# Nanobody edits against a DUF971 domain-containing protein

Target, a DUF971 domain-containing protein from Gammaproteobacteria: MAANGASIHISSHTGNESVITAAELREAAMDAGSKRERIDKGFIEVSENIRITEINRVGSTGVNIHFSDGHRRAIYPYAYLSNLASLSDK

Starting nanobody, numbered sequentially along the chain: EVQLVESGGGLVQTGDSLRLSCAASGSTSNILVMAWFRQAPGKQRELVARVFSESPPHYADFAKVRFTISRDTAKQTVYLQMSSLRPEDTAVYYCAVVSGPGLYWGQGTQVTVSS

This is the structural model for those sequences.
Amino acid sequence: MAANGASIHISSHTGNESVITAAELREAAMDAGSKRERIDKGFIEVSENIRITEINRVGSTGVNIHFSDGHRRAIYPYAYLSNLASLSDK
Amino acid sequence: EVQLVESGGGLVQTGDSLRLSCAASGSTSNILVMAWFRQAPGKQRELVARVFSESPPHYADFAKVRFTISRDTAKQTVYLQMSSLRPEDTAVYYCAVVSGPGLYWGQGTQVTVSS
């Protein structure tokens, strides 16, 4: 898995590559704050030029991603990223 | 659990339009991504288009001009408007969703485009 500030790239064993943008990742965040916002508003409000600012490993099962809007609690299990990537194409 | 019901497939002629619908029911409060895939006989299943709630839709190259994906969040329904249909668009079209964190597939709807 490779990333830049605008997106992450996920490669499969078959050589397929999926791209998930920073905005898409922020919309897909499953931390408590993001879940609350989705309940309260019906959607996640995402800044126009949102970028990924950090990606940190969380044990062996996932990553934490920080965003340019200051959101830093989002955790993405690898299985979840794989599911998101399955609906993404380059 | 999410259940997906596709509709709108059928037999049409080259140049026709079709609109596919996929309604999601069940535990739909966390639907994050909705998508259409297709699988022609003897081919691998391929992405047609996907949409998150606020981000612009993404389309496969073959679909960019002729197909439009849209989503009605109130109905938890995703649509695929297909125009200028060609015989090579003949396939079973599948709806898929990611509803955090699960991935769910519909049963598919057949689209057949005759010459």

All structures and binding effects described here are predicted by computation rather than measured in a laboratory.

## Trial 1: Pro101→Gly

The starting design is the first reference. Its CDR3 residue Pro101 rests on target Tyr80 and makes a backbone hydrogen bond to Asn83. Compared with the reference, the binder carrying Pro101→Gly shows essentially no change in predicted affinity. Glycine loses Tyr80 but keeps the hydrogen bond, suggesting that the proline ring adds little. The edit is not kept.

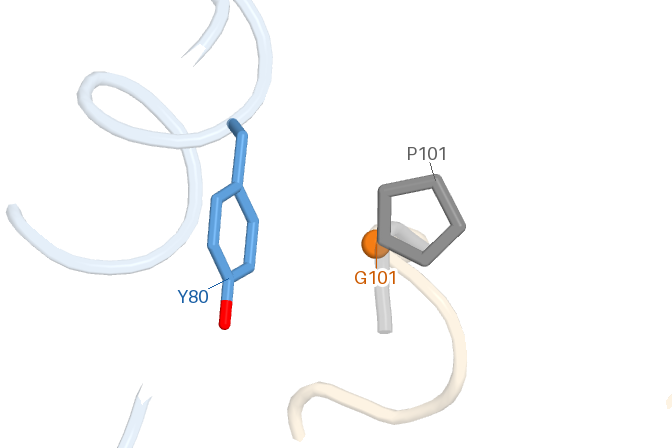
Pro101→Gly beside target Tyr80, with the old side chain in gray, the new one in orange and target residues in blue. Each close-up shows one of several predicted models, with close polar atoms joined by dashes; the text follows the consensus of the predictions, so the two can differ.

## Trial 2: Ser29→Met, Asn30→Ser and Arg50→Leu

In CDR1, Ser29 and Asn30 only graze target Arg38. In CDR2, Arg50 forms a salt bridge with target Glu24 and lies against Leu87 and Ser88. This variant is predicted to engage the target far less strongly than the reference. No reliable binding arrangement emerges, and the edits are dropped. Losing the salt bridge may contribute, but the three effects cannot be separated.

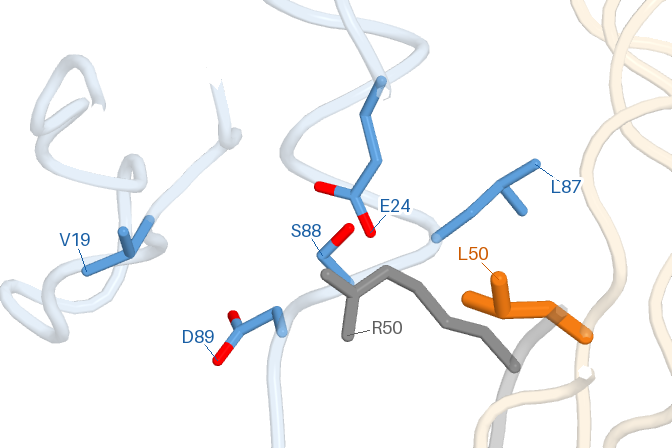
Arg50→Leu with target Val19, Glu24, Leu87, Ser88 and Asp89.

## Trial 3: Ser53→Pro and Ser55→Thr

Both CDR2 serines hydrogen-bond to target Glu27 through backbone and side chain. The predicted consequence of the pair is preserved binding. Pro53, lacking both donors, hardly reaches Glu27, while Thr55 keeps its bonds and adds contact with target Glu24. Position 55 may be enough to hold the loop. The reference stands.

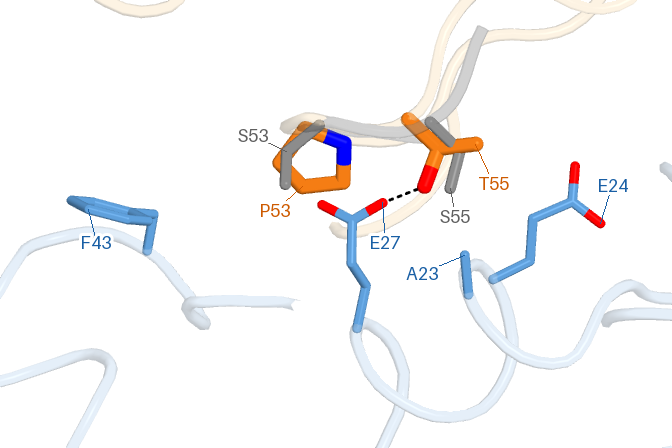
Ser53→Pro and Ser55→Thr with target Ala23, Glu24, Glu27 and Phe43.

## Trial 4: Phe52→Leu, His58→Leu and Pro101→Gly

Binder Phe52 touches target Glu24, His58 touches Asp89, and Pro101 meets Tyr80 and Asn83. For these edits, the predicted outcome is a large loss of affinity. The variant cannot be placed on the target with confidence and is discarded. Since Pro101→Gly alone is neutral, the CDR2 edits or the combination are probably responsible.

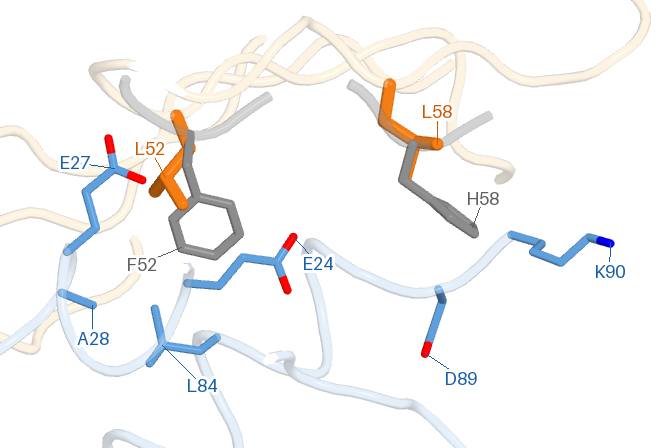
Phe52→Leu and His58→Leu with target Glu24, Glu27, Asp89 and Lys90.

## Trial 5: Glu54→Leu

In CDR2, Glu54 lies against target Phe43 and bonds to Glu27 through its backbone. The modelled interaction between the target and the Glu54→Leu variant is largely unaffected. Leucine keeps both contacts, neither of which needs a charge, although binder Ser53 loses a hydrogen bond to Glu27. The reference stays.

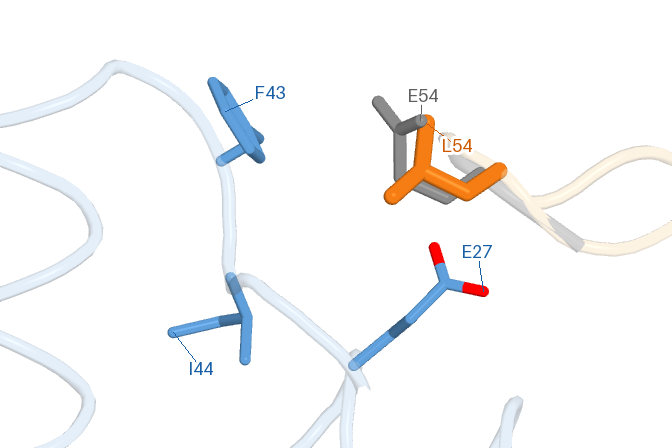
Glu54→Leu with target Glu27, Phe43 and Ile44.

## Trial 6: Asn30→Gln, Leu32→Thr and Glu54→Leu

Binder Asn30 brushes target Arg38, Leu32 contacts Ala28, Arg38 and Tyr80, and Glu54 meets Glu27 and Phe43. Relative to the reference, the binder carrying all three edits shows a large gain in predicted affinity and becomes the new reference.

Gln30 reaches target Met30, Lys35 and Arg38, hydrogen-bonding to Arg38 and the Lys35 backbone. Thr32 retains only Ala28, and Leu54 keeps the contacts glutamate made. As Glu54→Leu alone is neutral, the gain probably involves the CDR1 pair. Glutamine's extra carbon may bring its amide within bonding range, though its share is not isolated.

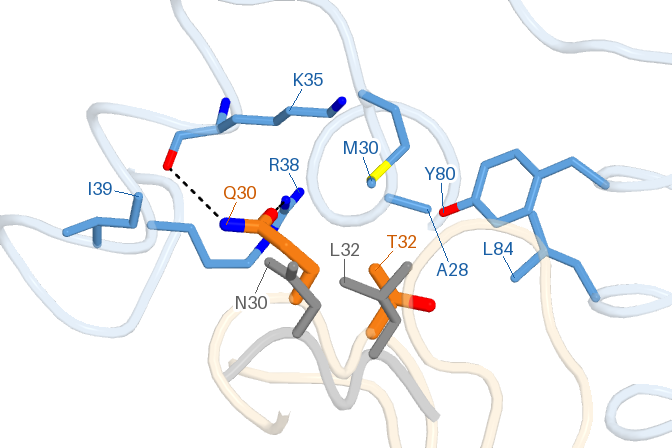
Asn30→Gln and Leu32→Thr with target Ala28, Met30, Lys35, Arg38 and Tyr80.

## Trial 7: Arg50→Leu

Binder Arg50 now hydrogen-bonds to target Ser88 and the Val19 backbone, besides pairing with Glu24 and touching Leu87. The Arg50→Leu variant is expected to bind less strongly than the reference. Leucine still touches Leu87 and Ser88 but cannot make the polar bonds, and binder Ala35 and Ala96 lose Leu87. New hydrogen bonds from binder Thr32 to Tyr80 and His58 to Glu24 apparently do not compensate. Arg50 stays.

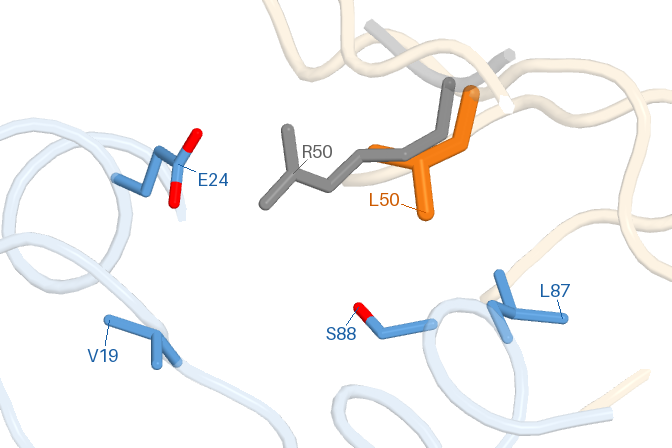
Arg50→Leu with target Val19, Glu24, Leu87 and Ser88.

## Trial 8: Arg50→Phe and Leu103→Phe

Binder Arg50 links target Val19, Glu24, Leu87 and Ser88, while Leu103 in CDR3 sits against Asn83 and Leu87. The computed consequence of these edits is roughly preserved binding. Phe50 touches only Leu87, and Phe103 adds target Lys90. The salt bridge is therefore not indispensable, perhaps because the larger rings offset its loss. Neither edit is kept.

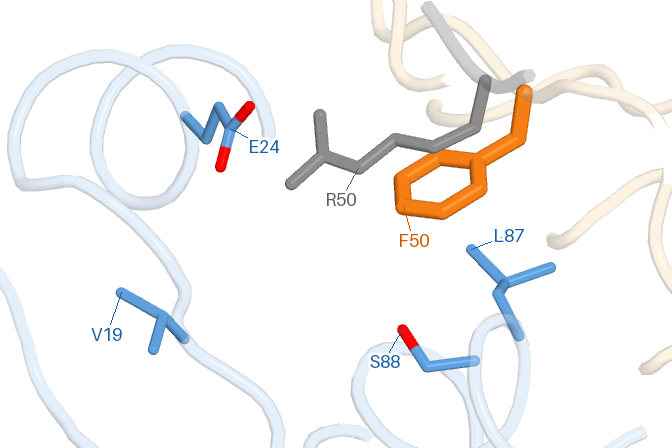
Arg50→Phe with target Val19, Glu24, Leu87 and Ser88.

## Trial 9: Leu54→Lys and Gly100→Asp

Binder Leu54 contacts target Glu27 and Phe43, and Gly100 in CDR3 skims Met30 and Tyr80. The prediction for this pair is no appreciable change in affinity. Lys54 keeps both contacts, while Asp100 touches Met30 and forms a salt bridge with target Lys35. That bridge may only repay the cost of shedding water from the charges. The reference stands.

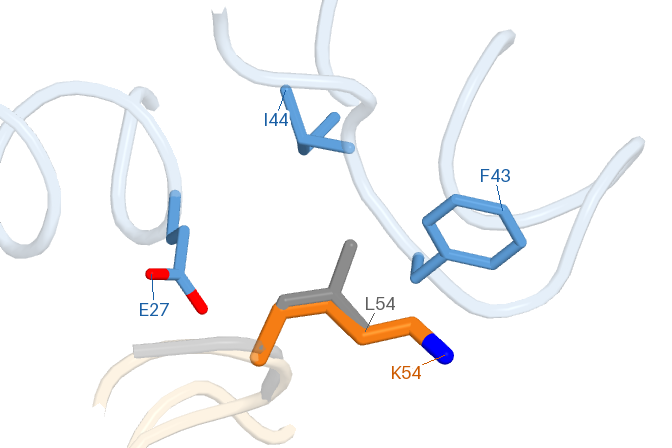
Leu54→Lys with target Glu27, Phe43 and Ile44.

## Trial 10: His58→Leu

In the reference, binder His58 leans on target Lys90. The predicted interaction with the target benefits from His58→Leu, and this variant becomes the reference. Leu58 settles against target Ser88, and binder Phe52 gains contact with Glu27. Leucine may fit this edge better, though the contacts explain little. In hindsight, this edit is unlikely to be the sole cause of the loss in trial 4.

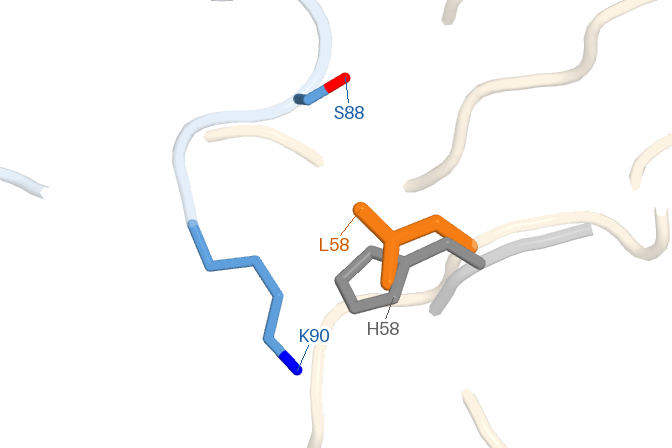
His58→Leu with target Ser88 and Lys90.

## Trial 11: Val98→Thr and Pro101→Phe

In CDR3, Val98 contacts target Tyr80, Asn83, Leu84 and Leu87, and Pro101 now makes only its backbone bond to Asn83. Against the reference, the binder carrying both edits shows a gain in computed affinity, and both are carried forward.

Thr98 makes only faint contact, whereas Phe101 keeps the backbone bond and covers target Met30, Pro77 and Tyr80. Burying this hydrophobic patch is a plausible source of the gain, but neither edit is tested alone.

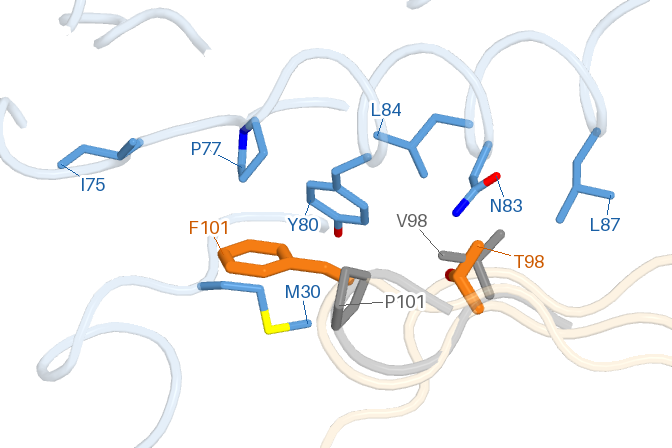
Val98→Thr and Pro101→Phe with target Met30, Pro77, Tyr80, Asn83, Leu84 and Leu87.

## Trial 12: Phe52→Ile and Leu103→Phe

Binder Phe52 lies along target Glu24 and Glu27, and Leu103 against Asn83 and Leu87. This variant is predicted to hold the target less strongly than the reference and is dropped. Ile52 trades Glu27 for Leu84, while Phe103 and binder Val33 and Phe37 all lose Leu87. Uncovering that leucine may be the cost. Since Phe103 is tolerated in trial 8, the missing ring at 52 is also a suspect.

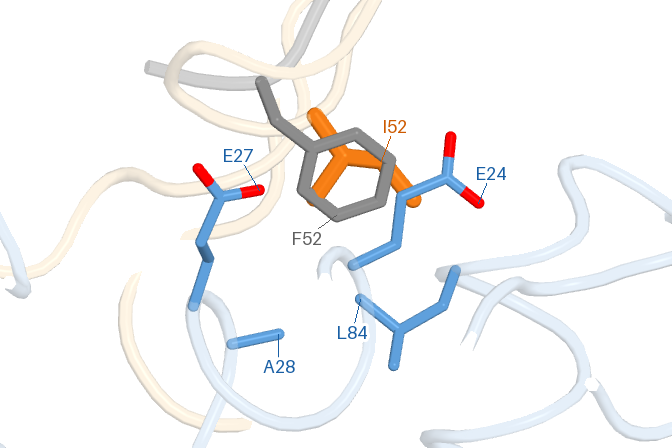
Phe52→Ile with target Glu24, Glu27, Ala28 and Leu84.

## Trial 13: Phe52→Trp, Leu54→Pro and Gly102→Ala

Binder Phe52 touches target Glu24 and Glu27, Leu54 meets Glu27 and Phe43, and Gly102 grazes Asn83. Together, the edits are expected to preserve binding. Trp52 spreads over target Ile20, Glu24, Ala28 and Leu84 and hydrogen-bonds to Glu27. Pro54 gives up Phe43 and the backbone bond, resting on Ala23, Glu24 and Glu27, while Ala102 remains peripheral. Gains and losses may cancel, and the reference stays.

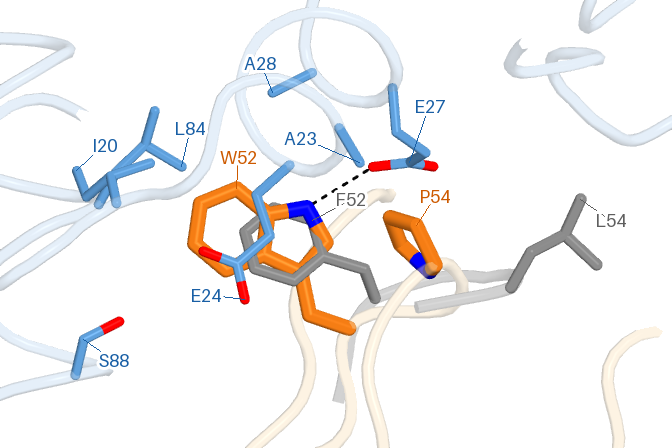
Phe52→Trp and Leu54→Pro with target Ile20, Ala23, Glu24, Glu27, Ala28 and Leu84.

## Trial 14: Leu54→Phe and Leu103→Arg

Binder Leu54 contacts target Glu27 and Phe43, and Leu103 contacts Asn83 and Leu87. The predicted outcome here is a large loss of affinity, and neither edit is kept. Phe54 retains both partners. Arg103 bonds to the target backbone at Ser82 and Asn83 but leaves Leu87, as do binder Val33 and Phe37. A charge probably suits this hydrophobic cluster poorly, although Phe54 cannot be cleared.

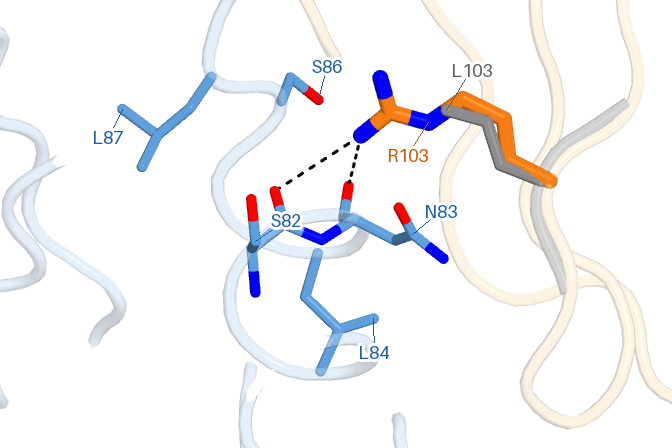
Leu103→Arg with target Ser82, Asn83, Leu84, Ser86 and Leu87.

## Trial 15: Leu54→Arg and Ala96→Trp

Binder Leu54 sits by target Glu27 and Phe43, while Ala96 just reaches Leu87. The modelled interaction with the target suffers in this variant, so the reference stands. Arg54 keeps both contacts, and Trp96 merely brushes Asn83 and Ser86. Binder Leu47 loses target Asp89 and Lys90, and Arg50 loses its bond to Ser88. Tryptophan's bulk may shift the binder away from this stretch.

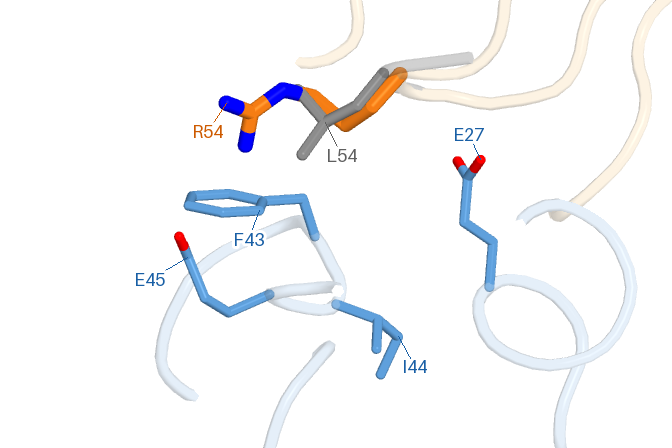
Leu54→Arg with target Glu27, Phe43, Ile44 and Glu45.

## Trial 16: Phe101→Leu

Binder Phe101 covers target Met30, Pro77 and Tyr80 and bonds to Asn83 through its backbone. Compared with the reference, the binder carrying Phe101→Leu shows about the same predicted affinity. Leucine reproduces all these contacts, so the patch does not seem to need an aromatic ring. Phe101 stays.

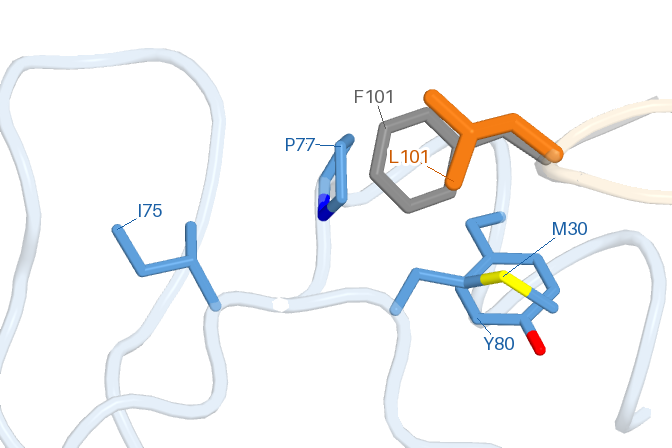
Phe101→Leu with target Met30, Ile75, Pro77 and Tyr80.

## Trial 17: Ser55→Lys and Gly100→Val

Binder Ser55 touches target Glu24 and hydrogen-bonds to Glu27 through backbone and side chain, while Gly100 skims Met30 and Tyr80. This variant is computed to bind far less strongly than the reference and is discarded. Lys55 loses both glutamates and touches target Val46 instead, and Val100 meets Met30. Lysine is probably too long to replace the hydroxyl, which the tolerated threonine retains. Valine may also restrict CDR3.

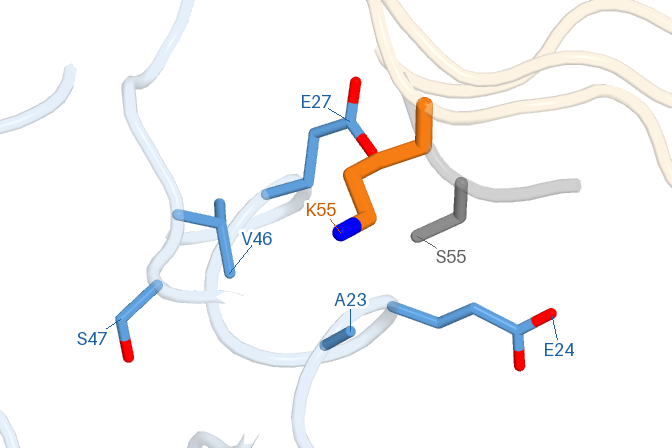
Ser55→Lys with target Ala23, Glu24, Glu27, Val46 and Ser47.

## Trial 18: Phe101→Ile

Binder Phe101 again starts against target Met30, Pro77 and Tyr80, with its backbone bonded to Asn83. The expected consequence of Phe101→Ile is preserved binding. Isoleucine loses Met30 but keeps the rest, suggesting that partial cover of the patch suffices. The reference is unchanged.

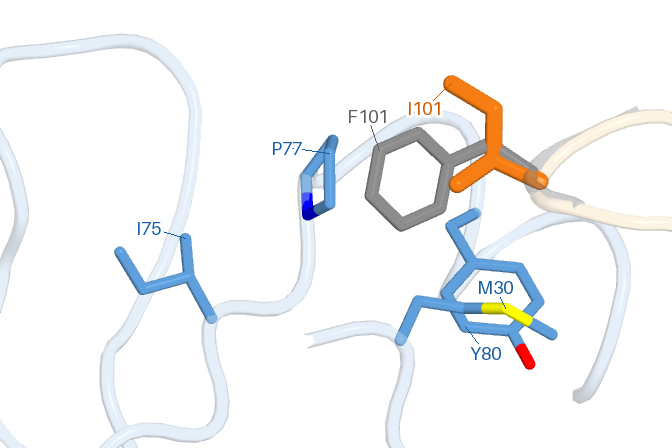
Phe101→Ile with target Met30, Ile75, Pro77 and Tyr80.

## Final design

The best design comes from trial 11 and carries Asn30→Gln, Leu32→Thr, Glu54→Leu, His58→Leu, Val98→Thr and Pro101→Phe. It is predicted to bind far more strongly than the start, with a confidently modelled interface.

Final sequence: EVQLVESGGGLVQTGDSLRLSCAASGSTSQITVMAWFRQAPGKQRELVARVFSLSPPLYADFAKVRFTISRDTAKQTVYLQMSSLRPEDTAVYYCAVTSGFGLYWGQGTQVTVSS

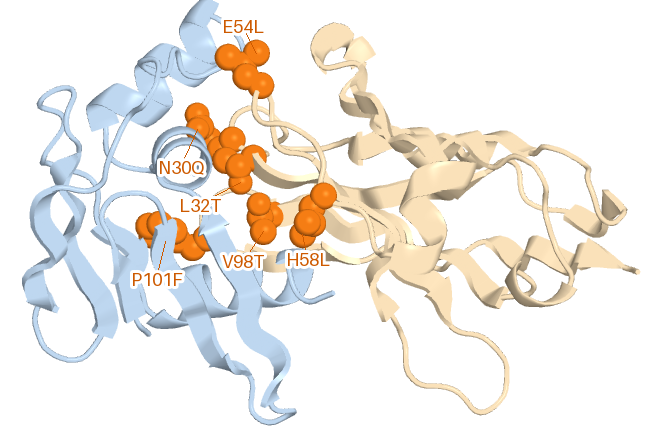
The final complex, with the target in pale blue, the binder in pale orange and side chains that differ from the start as orange spheres.

## What this target wants from a binder

The predictions favor hydrophobic cover on two target surfaces. Leu87 is enclosed by binder Val33, Phe37, Leu47 and Leu103, with Leu58 nearby on Ser88 and Lys90. The patch around Pro77 and Tyr80 takes a sizeable nonpolar residue at binder position 101, where phenylalanine, leucine and isoleucine fare alike.

At target Glu24 and Glu27, the predictions favor an aromatic ring at binder position 52 and a small hydroxyl side chain at 55. Arginine suits position 50, although phenylalanine is tolerated alongside Phe103. Position 54 accepts varied chemistry. At target Lys35 and Arg38, they favor binder Gln30, with its long hydrogen-bonding side chain, accompanied by Thr32.

The predictions argue against leucine at binder position 50. On evidence from combined edits only, they also disfavor leucine or isoleucine at 52, lysine at 55, tryptophan at 96 and arginine at 103. Added contacts are not enough in themselves, especially when they come at the expense of target Leu87 or Glu27.